# Redesigning a minibinder for a tail fiber assembly protein

The target was a tail fiber assembly protein from Enterobacteriaceae: MQNKYSPSMNTFFMAEFMRRYEQAGTLPDDAIEIPDEVFKEYTGEPPDGMMRVAGSDGLPAWAEIIYTQEPSAR

The starting minibinder: GKKTKKDVFVELFLEDNPEKTEEEARKILFGKPPMPPGLEYEIMGYQQDLVAFNRQFNIYPDRLTEEQLEIALDFQKDAIKEIKKLEKLR

The two are predicted to dock like this:
Amino acid sequence: MQNKYSPSMNTFFMAEFMRRYEQAGTLPDDAIEIPDEVFKEYTGEPPDGMMRVAGSDGLPAWAEIIYTQEPSAR
Amino acid sequence: GKKTKKDVFVELFLEDNPEKTEEEARKILFGKPPMPPGLEYEIMGYQQDLVAFNRQFNIYPDRLTEEQLEIALDFQKDAIKEIKKLEKLR
Repeated sequence: MQNKYSPSMNTFFMAEFMRRYEQAGTLPDDAIEIPDEVFKEYTGEPPDGMMRVAGSDGLPAWAEIIYTQEPSAR
Repeated sequence: GKKTKKDVFVELFLEDNPEKTEEEARKILFGKPPMPPGLEYEIMGYQQDLVAFNRQFNIYPDRLTEEQLEIALDFQKDAIKEIKKLEKLR
């Protein structure tokens, strides 16, 4: 089984737990299979001032945090 | 005492980052930028909870006890439920 990403939930589902997701009904309908490299990059620490978002292609992407310009997250 | 779901993630984070305090760990894992409240802000807040979940599993995929795993998967499920509720308000 492969790791999956849901753009609507902006989260990943681990291959190891796919049966548990199915039993619990947690897996969104839009979850897609993704490569391990994408999973590792976007589940790691974000670059400074960025957050993970669903890109326009339905894959994860980094976007700047633009709501308040407060530097408290540094 | 009883642990919250977030306490499990904080404990795991501190095992790999022993120089951090609990307050620092909570801010790194679950801190939200200071933004005005609104529907999209609340949805993003739960998405940040899912980011913290994903980060801990990327670090500890094989190290969770069965109890910790159950708590973590419940945390993911709960955040997804809250996002679905908020999306109905759009």

Every structure and every effect on binding described here came from a prediction model, not from measurement.

## F57V, N58Y and I80K

The calculation strongly disfavored F57V, N58Y and I80K, so the starting design remained the parent, the best design so far. On the binder's helix 3, F57 had rested against the target's M14 and F17, and N58 against its T43. I80, on helix 4, had covered target M9 and F13. The variant had no reliable pose. Shrinking one hydrophobic contact and charging another may both have hurt.

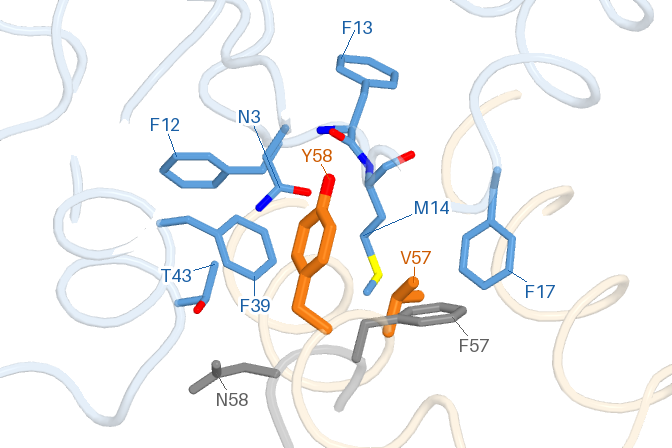
N58Y and F57V overlaid on the parent's pose near target M14, F17 and T43, with old side chains gray, new ones orange and target residues blue. In every panel, a dashed line is a polar contact in that particular model; the text counts only contacts that most of the models share.

## Q47W, N54Y and N58W

Q47W, N54Y and N58W, all on helix 3, were predicted to destabilize the complex severely. In the parent, Q47 touched target N10, while N54 hydrogen-bonded to target T11, R52 and the F12 backbone. The model could not place the variant confidently, perhaps because large rings did not fit where small amides had been.

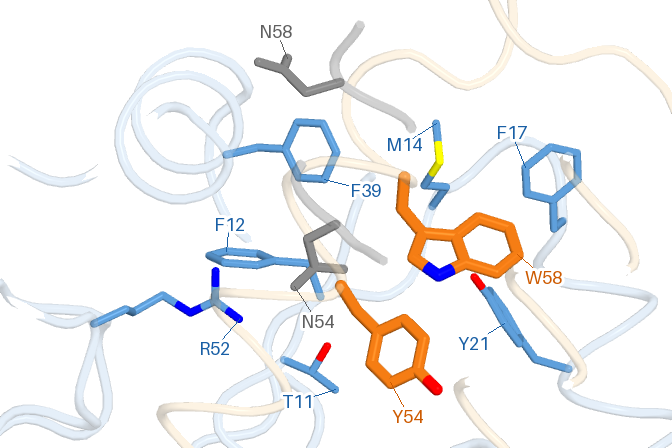
N54Y and N58W overlaid on the parent's pose near target T11, F12, F39 and R52.

## Q47V, R55K and N58Q

The combination of Q47V, R55K and N58Q was computed to be highly unfavorable. Binder R55 had formed a salt bridge with target E45. Lysine preserved the charge, just as glutamine preserved the amide at 58, yet no dependable pose emerged. The old contacts did not explain so large a loss.

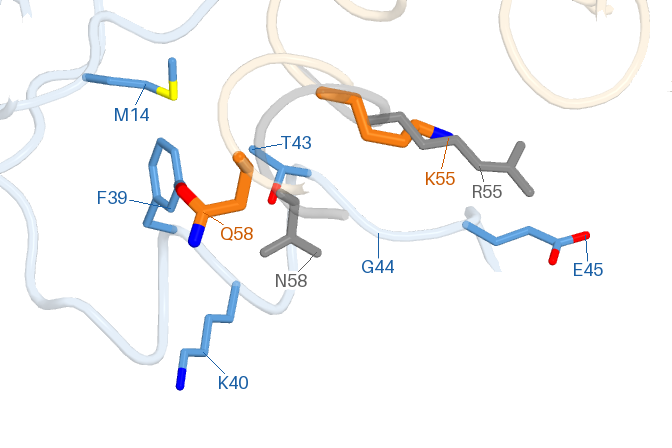
N58Q and R55K near target F39, T43, G44 and E45.

## F57L, L73R and I83L

F57L, L73R and I83L were heavily disfavored by the calculation, and the variant's placement was uncertain. On helix 4, L73 had lain against target R20 and Y21, and I83 against target M9. An arginine at 73 might repel R20, although losing the ring at 57 could also have mattered.

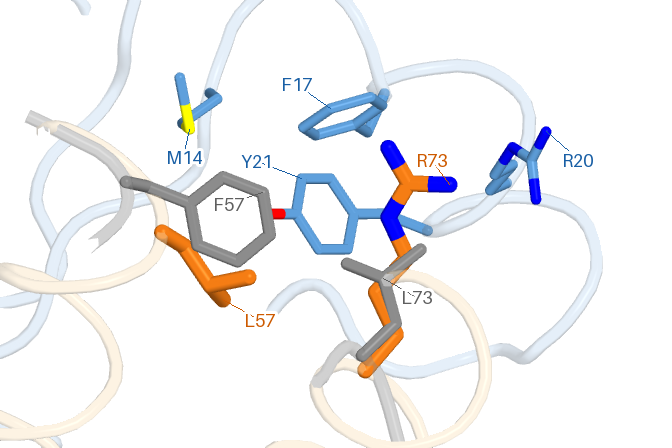
L73R and F57L overlaid on the parent's pose near target M14, F17, R20 and Y21.

## N54D and I59K

N54D with I59K was predicted to stabilize the complex, and this variant became the parent. Aspartate, about the size of asparagine, kept the hydrogen bond to target T11 and formed a salt bridge with target R52. The bond to the target's F12 backbone disappeared, as did binder R55's salt bridge. Position 59 had no consistent target contact before or after. The new charge pair was a plausible benefit, but neither replacement was tested alone.

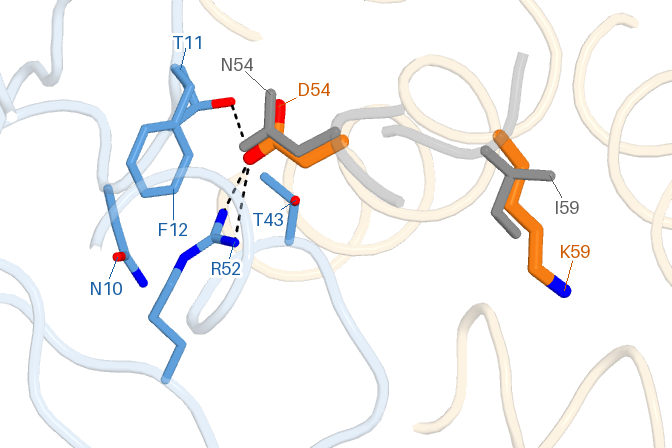
N54D and I59K, shown with target T11, F12, T43 and R52.

## L50K, D54E and I80V

Together, L50K, D54E and I80V were computed to be very unfavorable, with no trustworthy pose. L50, on helix 3, had leaned on target T11. Charging that position, lengthening the acid at 54 and trimming the side chain over target M9 and F13 could each have spoiled the fit.

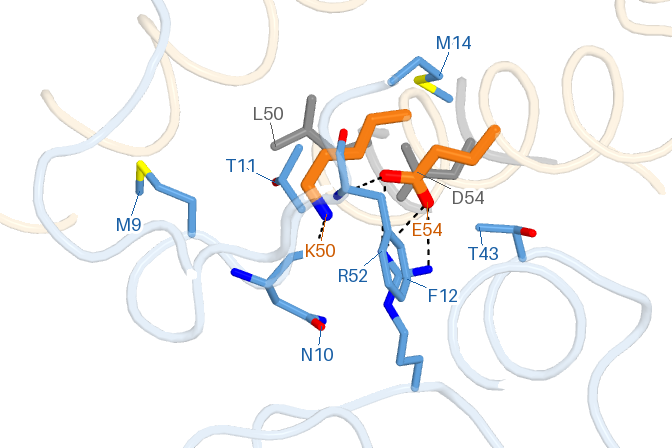
D54E and L50K near target T11, F12 and R52.

## Q47Y, P61H and E66Q

The calculation strongly favored Q47Y, P61H and E66Q, and all three were carried forward. Y47 kept glutamine's hydrogen bond to the target's S8 backbone and added contact with target M9. On helix 3, P61 had touched only target M14, whereas histidine also reached F17. Position 66, on helix 4, only grazed target R20 either way. Binder R55 regained its salt bridge too. Broader coverage of the hydrophobic surface may have helped, though no single replacement could be credited.

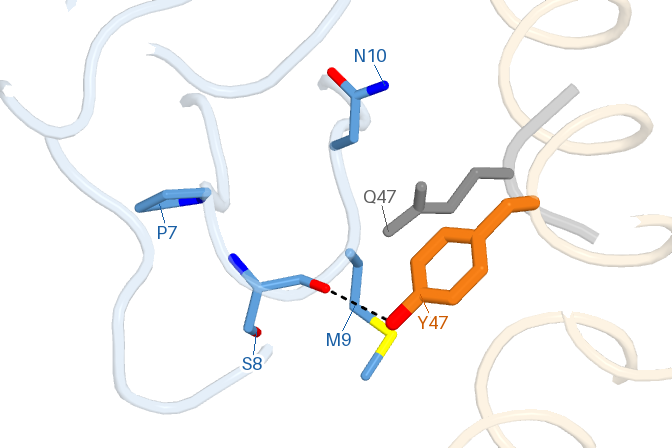
Q47Y beside target S8, M9 and N10.

## R55L, F57H and N58T

A large predicted destabilization followed R55L, F57H and N58T. R55 had stretched along target G44, E45 and P46, but leucine touched only G44 and could form no salt bridge. H57 still met target M14 and F17, with a more polar ring. T58 gained a hydrogen bond to target T43 but lost contact with F39. Binder D54 also lost its bond to the target's F12 backbone, which it had regained in the parent.

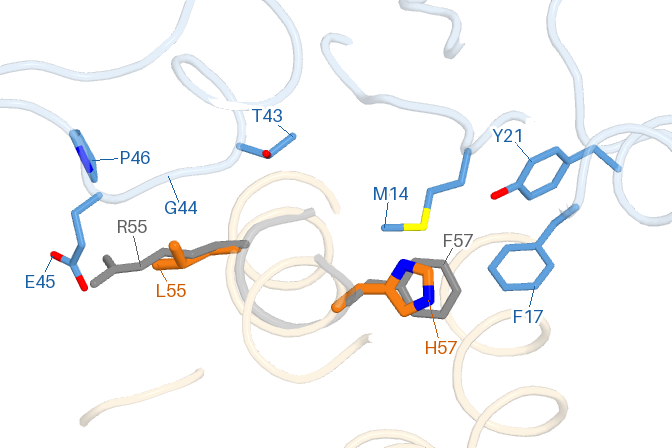
R55L and F57H near target M14, F17, G44, E45 and P46.

## D54F and H61Q

D54F and H61Q were sharply disfavored by the calculation, which settled on no convincing pose. Phenylalanine could supply neither D54's hydrogen bonds nor its salt bridge with target R52, and glutamine removed a ring from target M14 and F17. As with N54Y, an aromatic side chain seemed a poor match for the polar site around position 54.

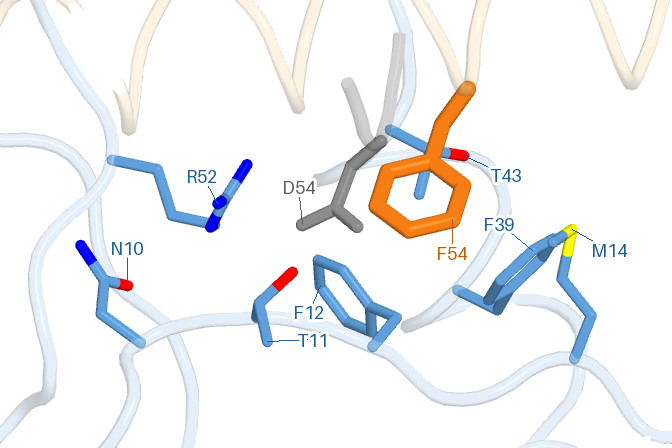
D54F among target T11, F12, T43 and R52.

## Y47E, E70N and L73F

Y47E, E70N and L73F were computed to be markedly unfavorable. Glutamate at 47 lost tyrosine's hold on target S8 and M9. On helix 4, N70 gained a hydrogen bond to target R20, which E70 had only brushed, and F73 added target F17 to leucine's contacts. Those gains apparently did not offset the losses on helix 3, which included D54's bond to target T11.

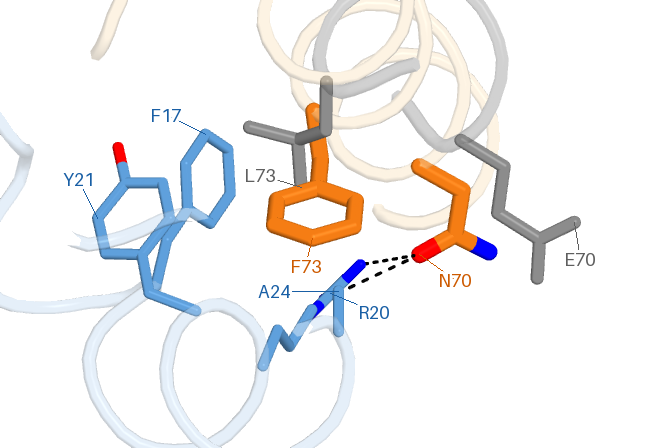
L73F and E70N near target F17, R20 and Y21.

## L69I and Q76N

The calculation disfavored L69I and Q76N, both on helix 4. Isoleucine touched target F17 just as leucine had. Q76, however, had hydrogen-bonded to the target's F12 backbone and rested on F13, while asparagine made only glancing contacts. One carbon shorter, it probably could not reach. Binder R55's salt bridge was lost as well.

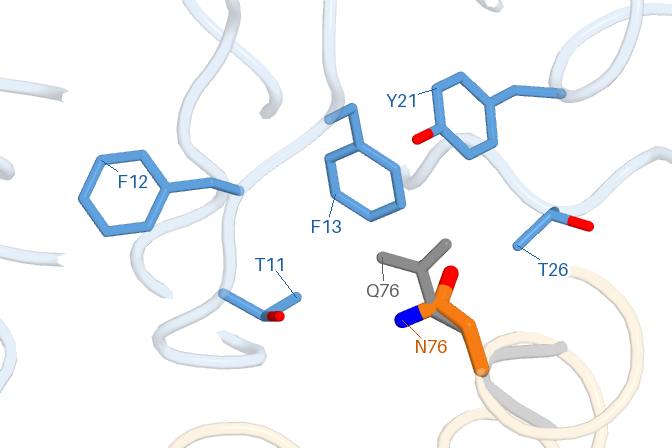
Q76N near target T11, F12, F13 and Y21.

## R55I, F57V and H61N

R55I, F57V and H61N were predicted to destabilize the complex. I55 touched target T43 instead of the G44 to P46 loop. Both old rings had contacted target M14 and F17, but V57 kept only M14 and N61 only F17. Thinner coverage of both patches was a likely cause.

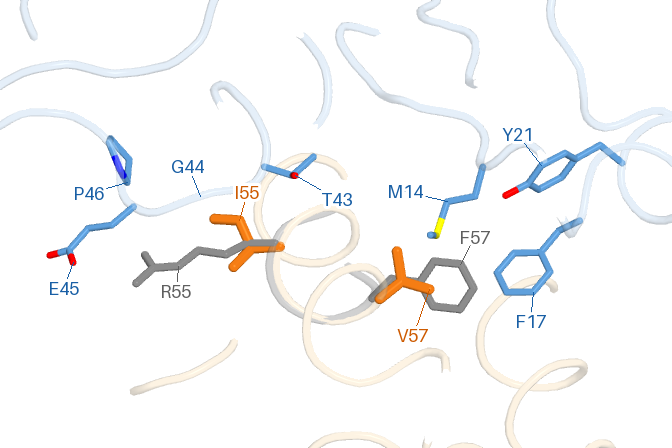
R55I and F57V near target M14, F17, T43 and E45.

## M35F and D54N

M35F with D54N was computed to be roughly neutral, and the parent was kept. Position 35, in a binder loop, made no lasting target contact with either side chain. N54 replaced the salt bridge to target R52 with a hydrogen bond and kept the bonds to target T11 and the F12 backbone. This suggested that size and hydrogen bonding mattered more here than charge.

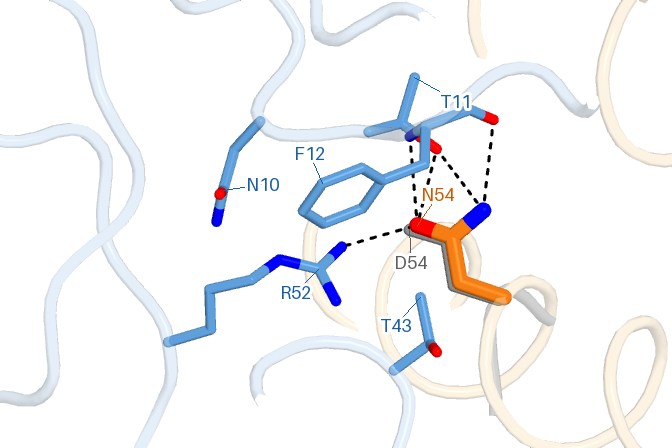
D54N beside target T11, F12 and R52.

## R55K and Q76Y

For R55K and Q76Y, the calculation predicted severe destabilization and gave no credible pose. Tyrosine was probably too bulky to reproduce Q76's bond to the target's F12 backbone, and lysine may have covered the target's G44 to P46 loop less well than arginine.

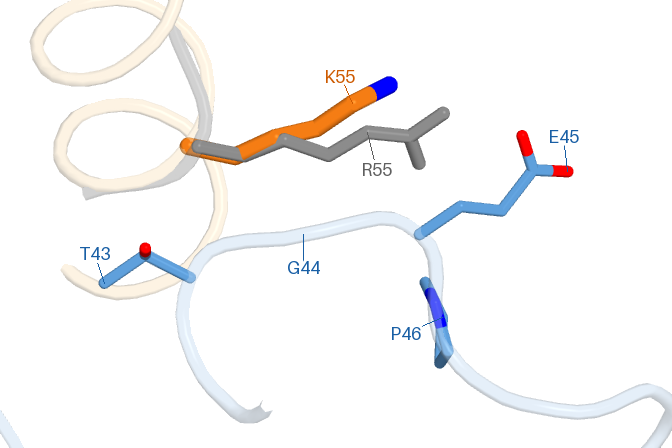
R55K overlaid on the parent's pose near target G44, E45 and P46.

## D54E, F57A and I83K

D54E, F57A and I83K were strongly disfavored by the calculation. E54 kept the salt bridge with target R52 but lost the bond to T11. A57 lost target M14, and K83 traded isoleucine's packing on target M9 for a bond to its backbone. The binder shifted, with Y47 moving from target S8 and M9 to M51 and R52. Preserving the charge pair was evidently not enough.

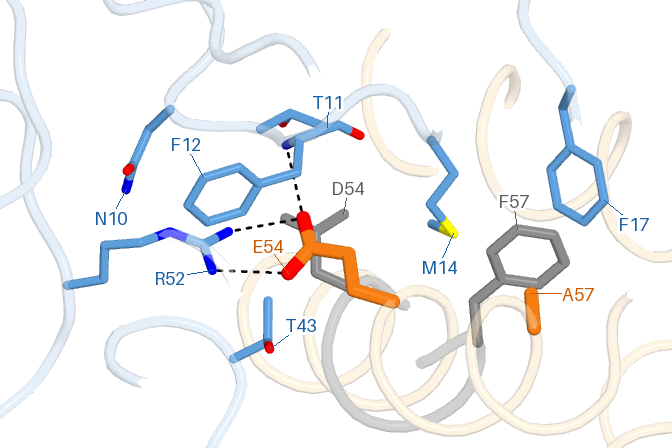
D54E and F57A near target T11, M14, F17 and R52.

## L69M and I83K

L69M with I83K was computed to be unfavorable. M69 kept leucine's contact with target F17, while K83 stayed on target M9 and added a hydrogen bond to the S8 backbone. Binder Y47 switched its own bond from S8 to target N10. These contacts offered no clear reason for the loss.

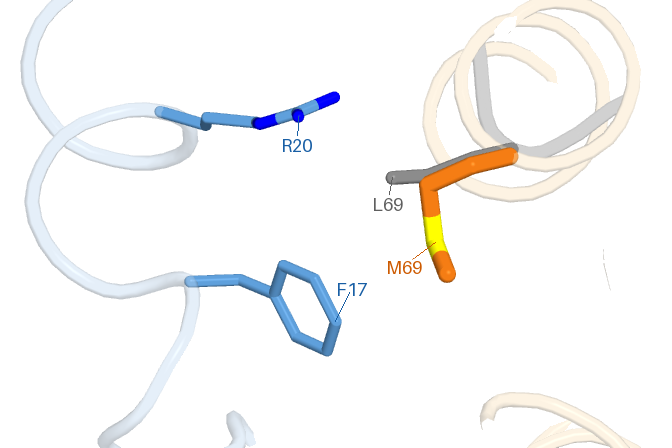
L69M near target F17 and R20.

## Y47Q, Q66H and K81E

Y47Q, Q66H and K81E were favored by the calculation and retained. The restored Q47 kept the bond to the target's S8 backbone and touched N10 rather than M9, so tyrosine was not essential. H66 still only skimmed target R20, and position 81, on helix 4, had no regular target contact before or after. Elsewhere, binder Q48 gained contact with target M51 and a bond to the R52 backbone, and binder P33 met target I65. These additions may have contributed to the gain, which came despite the loss of R55's salt bridge.

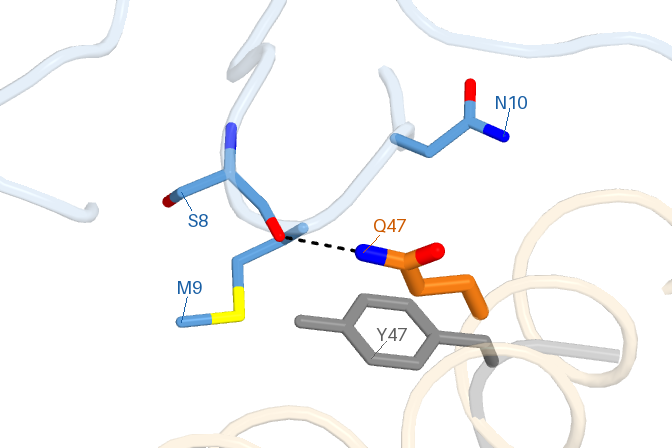
Y47Q beside target S8, M9 and N10.

## The final design

That variant was the best overall, carrying N54D, I59K, P61H, E66H and K81E relative to the start. It had a confidently modelled interface and was computed to be far more favorable than the starting design.

Its sequence: GKKTKKDVFVELFLEDNPEKTEEEARKILFGKPPMPPGLEYEIMGYQQDLVAFDRQFNKYHDRLTHEQLEIALDFQKDAIEEIKKLEKLR

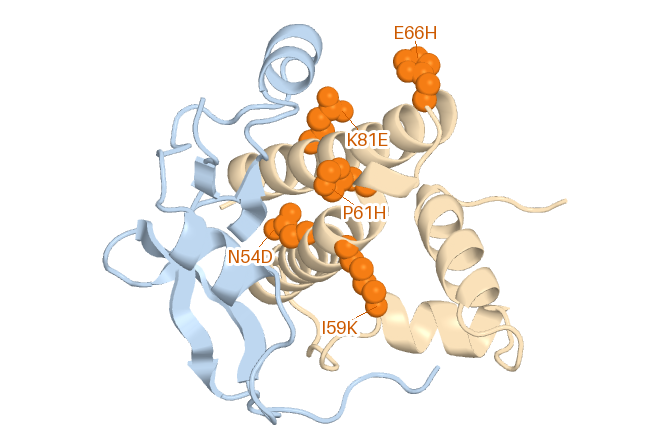
The final complex, with the target pale blue, the binder pale orange and side chains that differ from the start as orange spheres.

## What this target wants from a binder

The predictions favor a binder whose helices 3 and 4 combine hydrophobic coverage with well-placed hydrogen bonds, although every inference here rests on grouped replacements. Position 54 suits a short polar side chain, aspartate or asparagine, that bonds to target T11, R52 and the F12 backbone. Glutamine at 76 reaches the same backbone, and glutamine or tyrosine at 47 reaches that of target S8.

Around these bonds, the favored designs put the rings of F57 and H61 on target M14 and F17. They keep aliphatic side chains at 50, 80 and 83 near target M9, T11 and F13, and leucines at 69 and 73 against target F17, R20 and Y21. R55 and N58 cover target F39 and the stretch from T43 to P46, though the salt bridge to E45 appears dispensable.

The predictions argue against aromatics or glutamate at 54, a smaller or more polar side chain at 57, a change of length at 76, and positive charges at 50, 73, 80 or 83.